Side-chain recognition between a minibinder and an AraC/XylS-type protein

The target, an HTH araC/xylS-type domain-containing protein: MSERMVDLDELGRLRRARDRMDREFAKPLDVAAIARTALMSQAHFSRRFREAYGESPYAYLMTRRIERAAALLRTGDVSVTDACMQVGCSSLGSFSASFTKLMGETPSAYRARDHEALEGMPGCLAMVLTRPRKGDPSSRFREAQRALPALASSA

The starting design, a 94-residue minibinder: NEKARYLLKNFSSWDDFKELMNILADIKVKTKDKKAKKRIEKIMIGLGFIYDKFLAKGLNDSKSIKKELKKDKKIEKEYKKLLKEAEEILDKYA

Here is the predicted structure of the unmutated complex.
């Protein structure tokens, strides 16, 4: 609904908070600290952030952590435990549950399978396209559906 | 659609890139036009390589990205060309 006049000051503060989350997602930051970066109460920040970016600040941070973990796991050189630690998660169980919820498969299954559909793709593009959207069953489904020119899976 | 056109009018941030990539991917999946699929793929790959450079420098907000684009006229020209091509796709297929 509705076009709204852009509040440049608020968008600037929200963008700086988001940019900090994008740079520092693996550090022990919490939403309250992030809201202070935007000079807002936590409740106000969460509401405005969701309106601007479509996710709560906490969900956004966790999405960034899981996206990075997926990239690490695709290399085959990083264990699930190491990926968990590198992205700033302190609980392997909680990490695995969040990964499975977002990606549609366990971190171990994701690490073990072939990611050939992403070959030749710029890294940031692969990161965007492998995250399951609402209604998608898994990252495997997204990778098969979103493969670029070398669509070997079209067999 | 109006959301996609608004996005392109103010396009530059990492979040803008992510949203555009998802929109283009959805169009690519749904269209039967093989030439359009190839154009979409070239747009996505081209912008992806440019945004890899921004992320490698820790740049993801509009202000920082616009400043960085002005440092290299060749990259800025390609960036604007790819966005214009994306707009044409959205106008025809969205």
């Amino acid at each position: 609904m509705s076009e709204r006049m852009v509040d440049l000051d608020e968008l600037g503060r929200l963008r700086r908070a988001r940019d900090r989350m994008d740079r520092e997602f693996a550090k022990p930051l919490d939403v309250a600290a992030i809201a202070r970066t935007a000079l807002m109460s936590q409740a106000h920040f969460s509401r405005r952030f969701r309106e601007a970016y479509g996710e709560s600040p906490y969900a956004y941070l966790m999405t960034r952590r899981i996206e990075r973990a997926a990239a690490l796991l695709r290399t085959g050189d990083v264990s699930v435990t190491d990926a968990c630690m590198q992205v700033g998660c302190s609980s392997l169980g909680s990490f695995s549950a969040s990964f499975t919820k977002l990606m549609g498969e366990t971190p171990s299954a994701y690490r073990a399978r072939d990611h050939e559909a992403l070959e030749g793709m710029p890294g940031c593009l692969a990161m965007v396209l492998t995250r399951p959207r609402k209604g998608d069953p898994s990252s495997r489904f997204r990778e098969a559906q979103r493969a670029l020119p070398a669509l070997a899976s079209s067999a | 659609n109006e959301k996609a056109r608004y996005l392109l009018k103010n396009f530059s941030s990492w979040d803008d890139f992510k949203e555009l990539m998802n929109i283009l991917a959805d169009i690519k999946v749904k269209t039967k036009d093989k030439k359009a699929k190839k154009r979409i793929e070239k747009i996505m790959i081209g912008l992806g390589f440019i945004y890899d450079k921004f992320l490698a420098k820790g740049l993801n907000d509009s202000k920082s990205i616009k400043k960085e684009l002005k440092k290299d006229k060749k990259i800025e020209k390609e960036y604007k060309k790819l966005l214009k091509e994306a707009e044409e796709i959205l106008d025809k297929y969205a």

The site is largely helical. The target's stretch from G120 to L129 offers mostly nonpolar side chains, including P122, C124, L125 and V128. A more polar region mixes the charges of D19, D22, R23, R64, E67 and R68 with the rings of F25 and Y60, while a segment near the C terminus presents A147, L148, L151 and A152. The binder faces the site mainly with its second and third helices and the loop that follows them.

All structures and binding effects described here are model predictions, and experiments might show otherwise. Each step mutates the current lead, initially the starting design, and is judged against it. Mutations always refer to the binder.

1. W14V in helix 2, together with G48W in helix 3, is predicted to be deleterious. In the lead, the binder's W14 rests against target C124, M127 and V128, while its G48 only grazes target P122 and C124. The variant cannot be placed reliably, so its contacts are unknown. Valine may cover too little of the nonpolar patch, and tryptophan may be too large for the space at position 48, but the two effects cannot be separated.

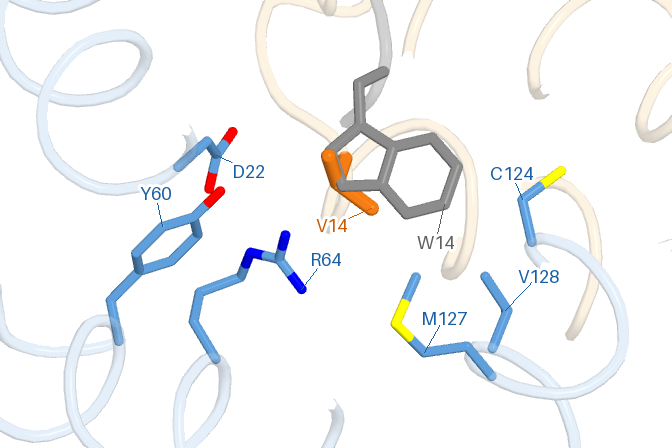
W14V overlaid on the lead's pose near target C124, M127 and V128, with the old side chain in gray, the new one in orange and target residues in blue. In every panel, a dashed line is a polar contact in that particular model; the text goes by what most predictions agree on, which may be fewer bonds.

2. The single mutation D52V, in helix 3, is also predicted to be deleterious. The aspartate lies against target P122 and C124 and forms hydrogen bonds to the backbone of G123 and C124. No dependable pose emerges for the variant. A valine side chain cannot accept hydrogen bonds, which suggests that this otherwise nonpolar stretch needs a polar partner for its backbone.

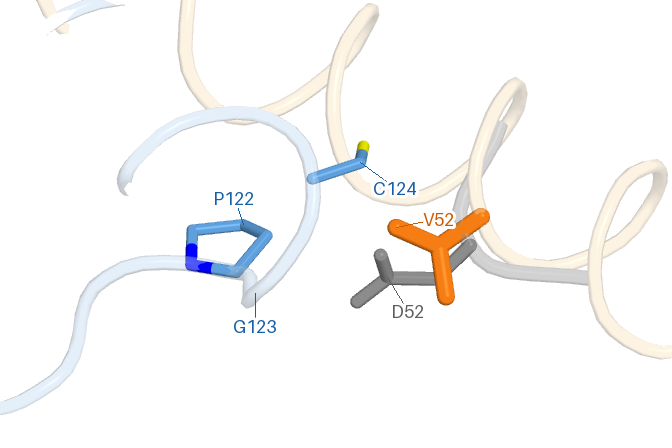
D52V superimposed on the lead's pose, beside target P122, G123 and C124.

3. For N22Q, in helix 2, the predicted effect is deleterious. The asparagine makes only glancing contact with target V128, R133 and R146, and glutamine carries the same amide one methylene farther out. The variant's binding mode is uncertain, and these sparse contacts do not explain the result.

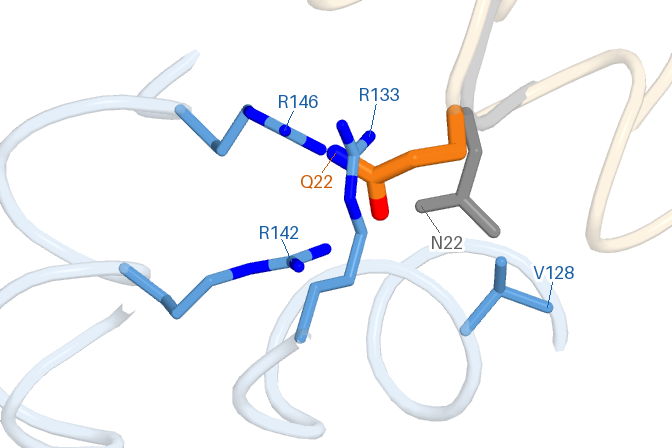
N22Q laid onto the lead's pose, with target V128, R133, R142 and R146.

4. Pairing I45F with G48I, about one turn apart on helix 3, is predicted to be deleterious. The binder's I45 touches target P122 and L148, and its G48 sits at the edge of target P122 and C124. Both replacements add bulk near the same proline, so crowding is plausible, although there is no trustworthy model of the new complex to confirm it.

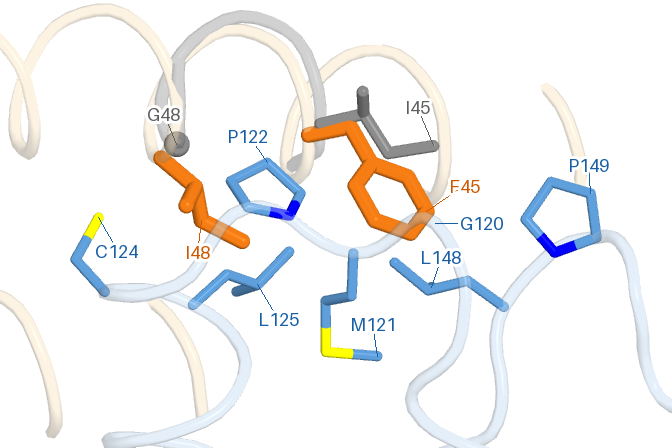
I45F and G48I in the lead's pose, around target P122, C124, L125 and L148.

5. I45M with G48W likewise has a deleterious predicted effect. Flexible methionine replaces the branched side chain that meets target P122 and L148, and a large indole appears where glycine has only a hydrogen. Again the binder's placement is unresolved. Steps 1, 4 and 5 all enlarge position 48, which casts suspicion on it, but none changes it alone.

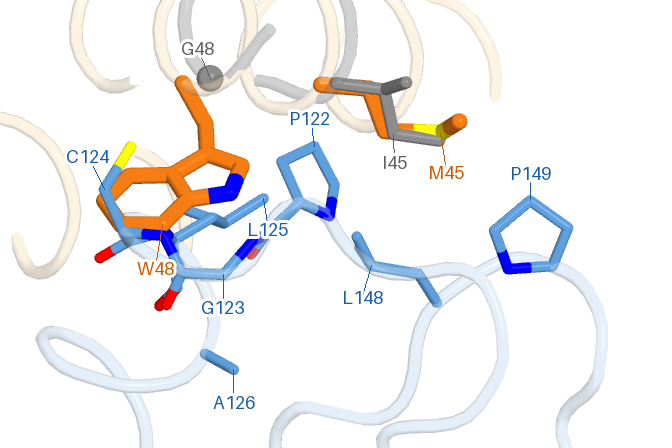
I45M and G48W overlaid on the lead's pose, near target P122, C124, L125 and L148.

6. E41A, in helix 3, is predicted to be deleterious. In the starting design the glutamate leans on target L148. Shortening it may remove support from that edge of the interface, though the alanine variant gives no reliable pose in which to check this.

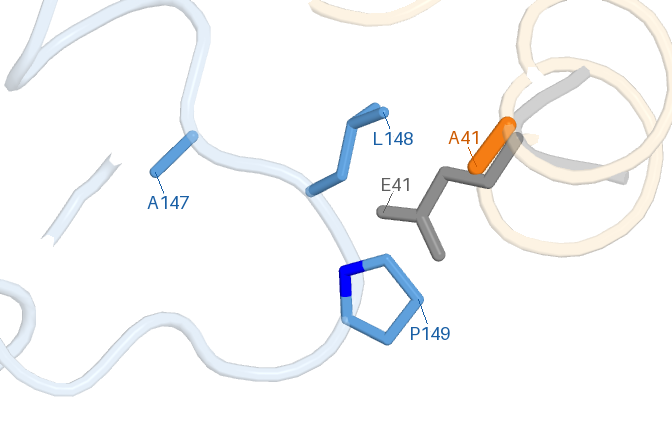
E41A set into the lead's pose, next to target A147, L148 and P149.

7. The loop mutation D61S is predicted to be neutral. The binder's D61 touches target D19, bringing two negative charges together, whereas serine keeps no steady contact with the target. Relief of repulsion and loss of contact may roughly cancel. The starting design remains the current lead.

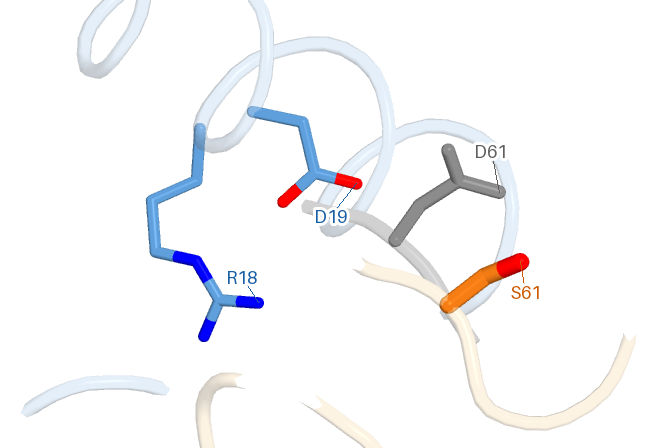
D61S with target R18 and D19.

8. K28F in helix 2 and N60F in the loop are together predicted to be strongly beneficial. The binder's K28 only skims target R146 and L148, but F28 settles against A147 and L148. At binder position 60, asparagine meets only target D22, while phenylalanine also reaches F25, R64 and R68. Elsewhere, binder W14 gains contact with target E67 and binder F49 with target G120, while binder F17 and I45 lose target V128 and L148, respectively. Both rings plausibly bury more surface, one on aliphatic side chains and the other among an aromatic ring and arginines, but neither can be given the credit alone. The double mutant becomes the current lead.

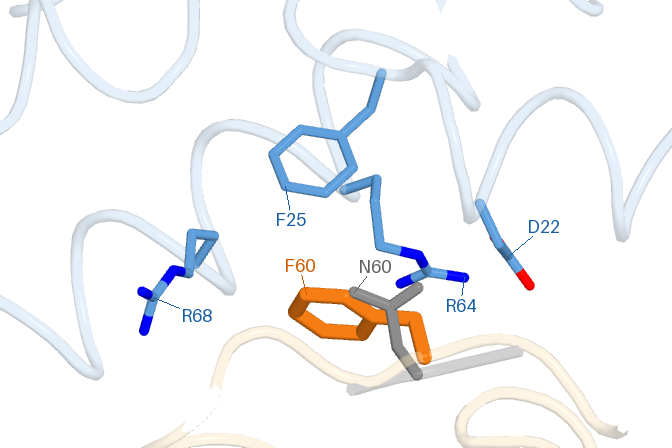
N60F among target D22, F25, R64 and R68, with the earlier binder laid onto the new pose.

9. Combining D16E in helix 2 with D61E in the loop is predicted to be strongly deleterious. In the lead, the binder's D16 has no persistent partner on the target, and its D61 lies against target D19 and R23. Both mutations preserve charge and add a methylene, yet the variant has no well-defined placement. A longer acid might fit poorly beside target D19, but the contacts do not account for so large an effect.

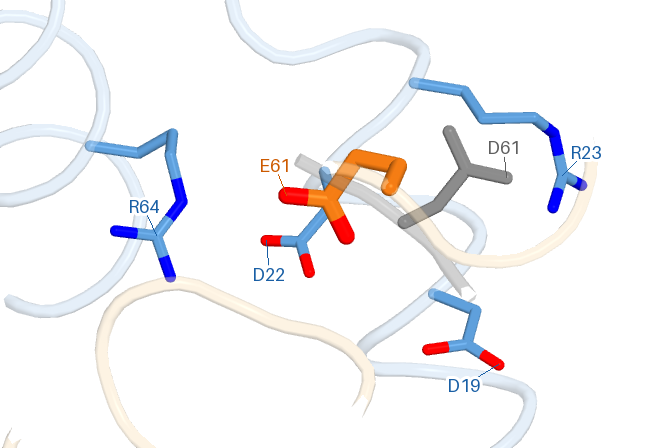
D61E superimposed on the lead's pose, with target D19, D22, R23 and R64.

10. F60Y, in the binder's loop, is predicted to be beneficial. Tyrosine keeps the same target neighbours as phenylalanine, namely D22, F25, R64 and R68, and binder L55 gains contact with target C124. A hydroxyl-bearing ring may suit these charged surroundings better, although no new hydrogen bond is evident. The mutation is carried forward in the current lead.

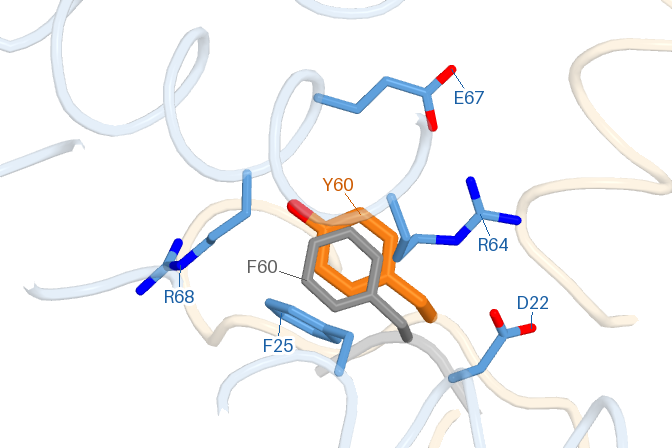
F60Y beside target D22, F25, R64, E67 and R68.

11. E41A, made this time in the lead carrying F28 and Y60, is predicted to be beneficial. Here the glutamate touches only target L151, whereas alanine nestles against L148, L151 and A152. The binder's F28 gains contact with target L148 and L151, and its N22 forms a hydrogen bond to target R133. A small, uncharged side chain probably lets this nonpolar helix approach more closely. The contrast with step 6 suggests that the benefit depends on the intervening mutations, perhaps because F28 now supports the same target segment. This variant becomes the current lead.

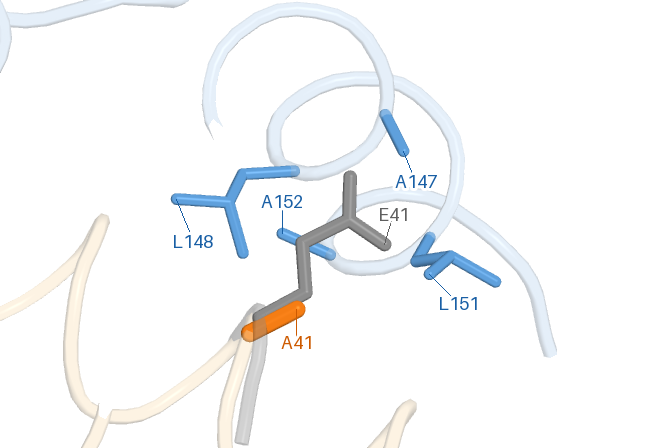
E41A with target A147, L148, L151 and A152.

12. For the binder mutation Y60D, the prediction is strongly deleterious. The ring's contacts with target D22, F25, R64 and R68 give way to a salt bridge with R64, and binder D52 gains another with target R74. These ion pairs apparently cannot replace the surface that the ring covers. Aspartate is costly to remove from water, and it also brings negative charge to a region containing target D22. The lead keeps its tyrosine.

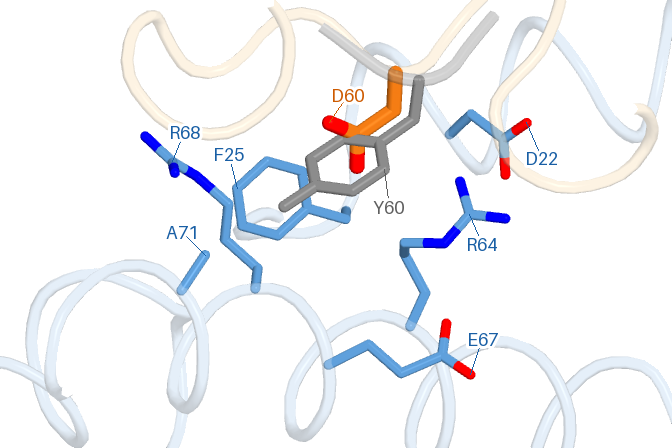
Y60D among target D22, F25, R64, E67, R68 and A71.

13. G48V, on its own in helix 3, is predicted to be strongly deleterious. Glycine scarcely reaches target P122 and C124, while valine presses on P122 and L125. Binder M21 gains contact with target V128, but binder W14 loses target E67, C124 and V128. The added bulk seems to act as a wedge, making local contacts at the expense of those on the neighbouring helix. That reading also fits the larger residues placed here in steps 1, 4 and 5. Glycine is retained.

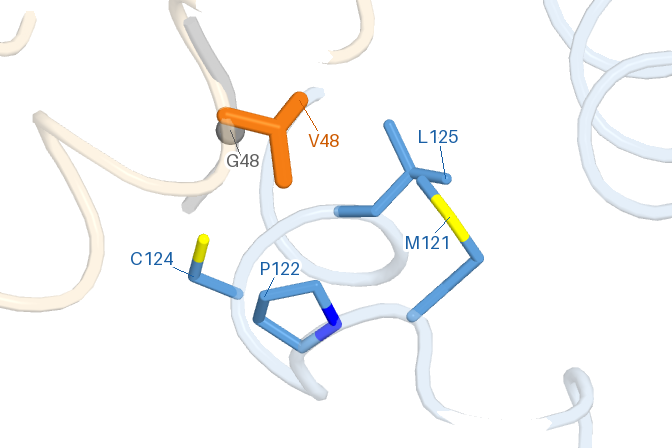
G48V next to target M121, P122, C124 and L125.

14. K18Y in helix 2 with D52I in helix 3 has a strongly deleterious predicted effect. The binder's K18 lies along target E67 and V128 and forms a salt bridge with E67, despite the nearby positive charges of R64 and R131. Its D52 still bonds to the backbone of target G123 and C124. The variant cannot be positioned with confidence, but tyrosine lacks the charge for the first interaction and isoleucine the acceptors for the second. Either loss could contribute, and the lead is unchanged.

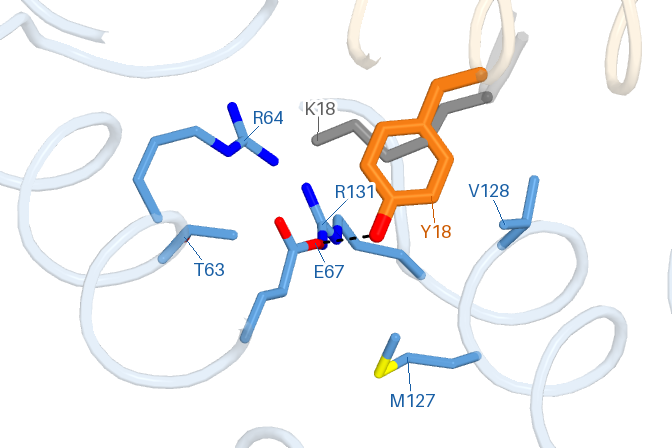
K18Y with target R64, E67, V128 and R131.

15. D52I combined with Y60D is predicted to be strongly deleterious. The binder gives up both the carboxylate that holds the backbone of target G123 and C124 and the ring that meets target D22, F25, R64 and R68. No credible pose results. Since Y60D alone has a large predicted cost, the share due to D52I is unclear. Neither mutation is kept.

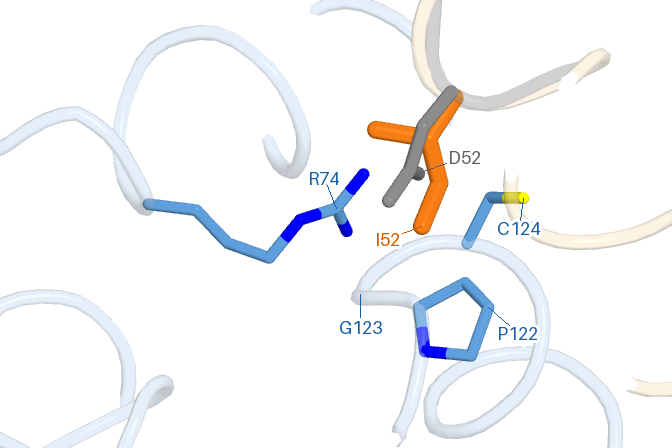
D52I overlaid on the lead's pose, near target R74, P122, G123 and C124.

The best design of the series is the lead from step 11, which differs from the start by K28F, E41A and N60Y. It is predicted to bind far better than the starting design, and its interface is modelled with confidence.

Its sequence: NEKARYLLKNFSSWDDFKELMNILADIFVKTKDKKAKKRIAKIMIGLGFIYDKFLAKGLYDSKSIKKELKKDKKIEKEYKKLLKEAEEILDKYA

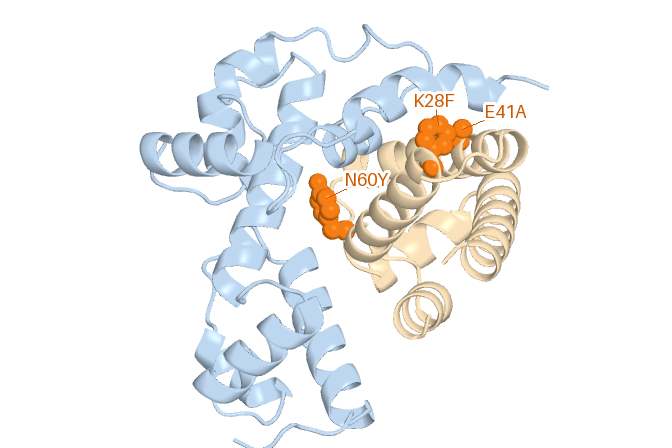
The whole final complex, with the target in pale blue, the binder in pale orange and the side chains that differ from the start as orange spheres.

Against the target's central nonpolar stretch, the predictions favor a hydrophobic binder face built from W14, F17, M21, M44, I45 and F49. Within that face they favor glycine at position 48, apparently to allow a close approach, and aspartate at position 52 to accept hydrogen bonds from the backbone of target G123 and C124.

In the charged region, the preferred residue at binder position 60 is aromatic, with tyrosine ahead of phenylalanine, lying against target D22, F25, R64 and R68. Binder D15, K18 and D61 add modelled salt bridges to target R64, E67 and R23, respectively, though their separate contributions are not established. At the target's C-terminal segment, the best design pairs an aromatic ring at binder position 28 with alanine at position 41, and the alanine is favored only in the background that already has both new rings.

The changes to avoid, according to the predictions, are added bulk at binder position 48, a nonpolar replacement for D52, aspartate in place of the ring at position 60 and, at least in the starting background, a longer amide at position 22.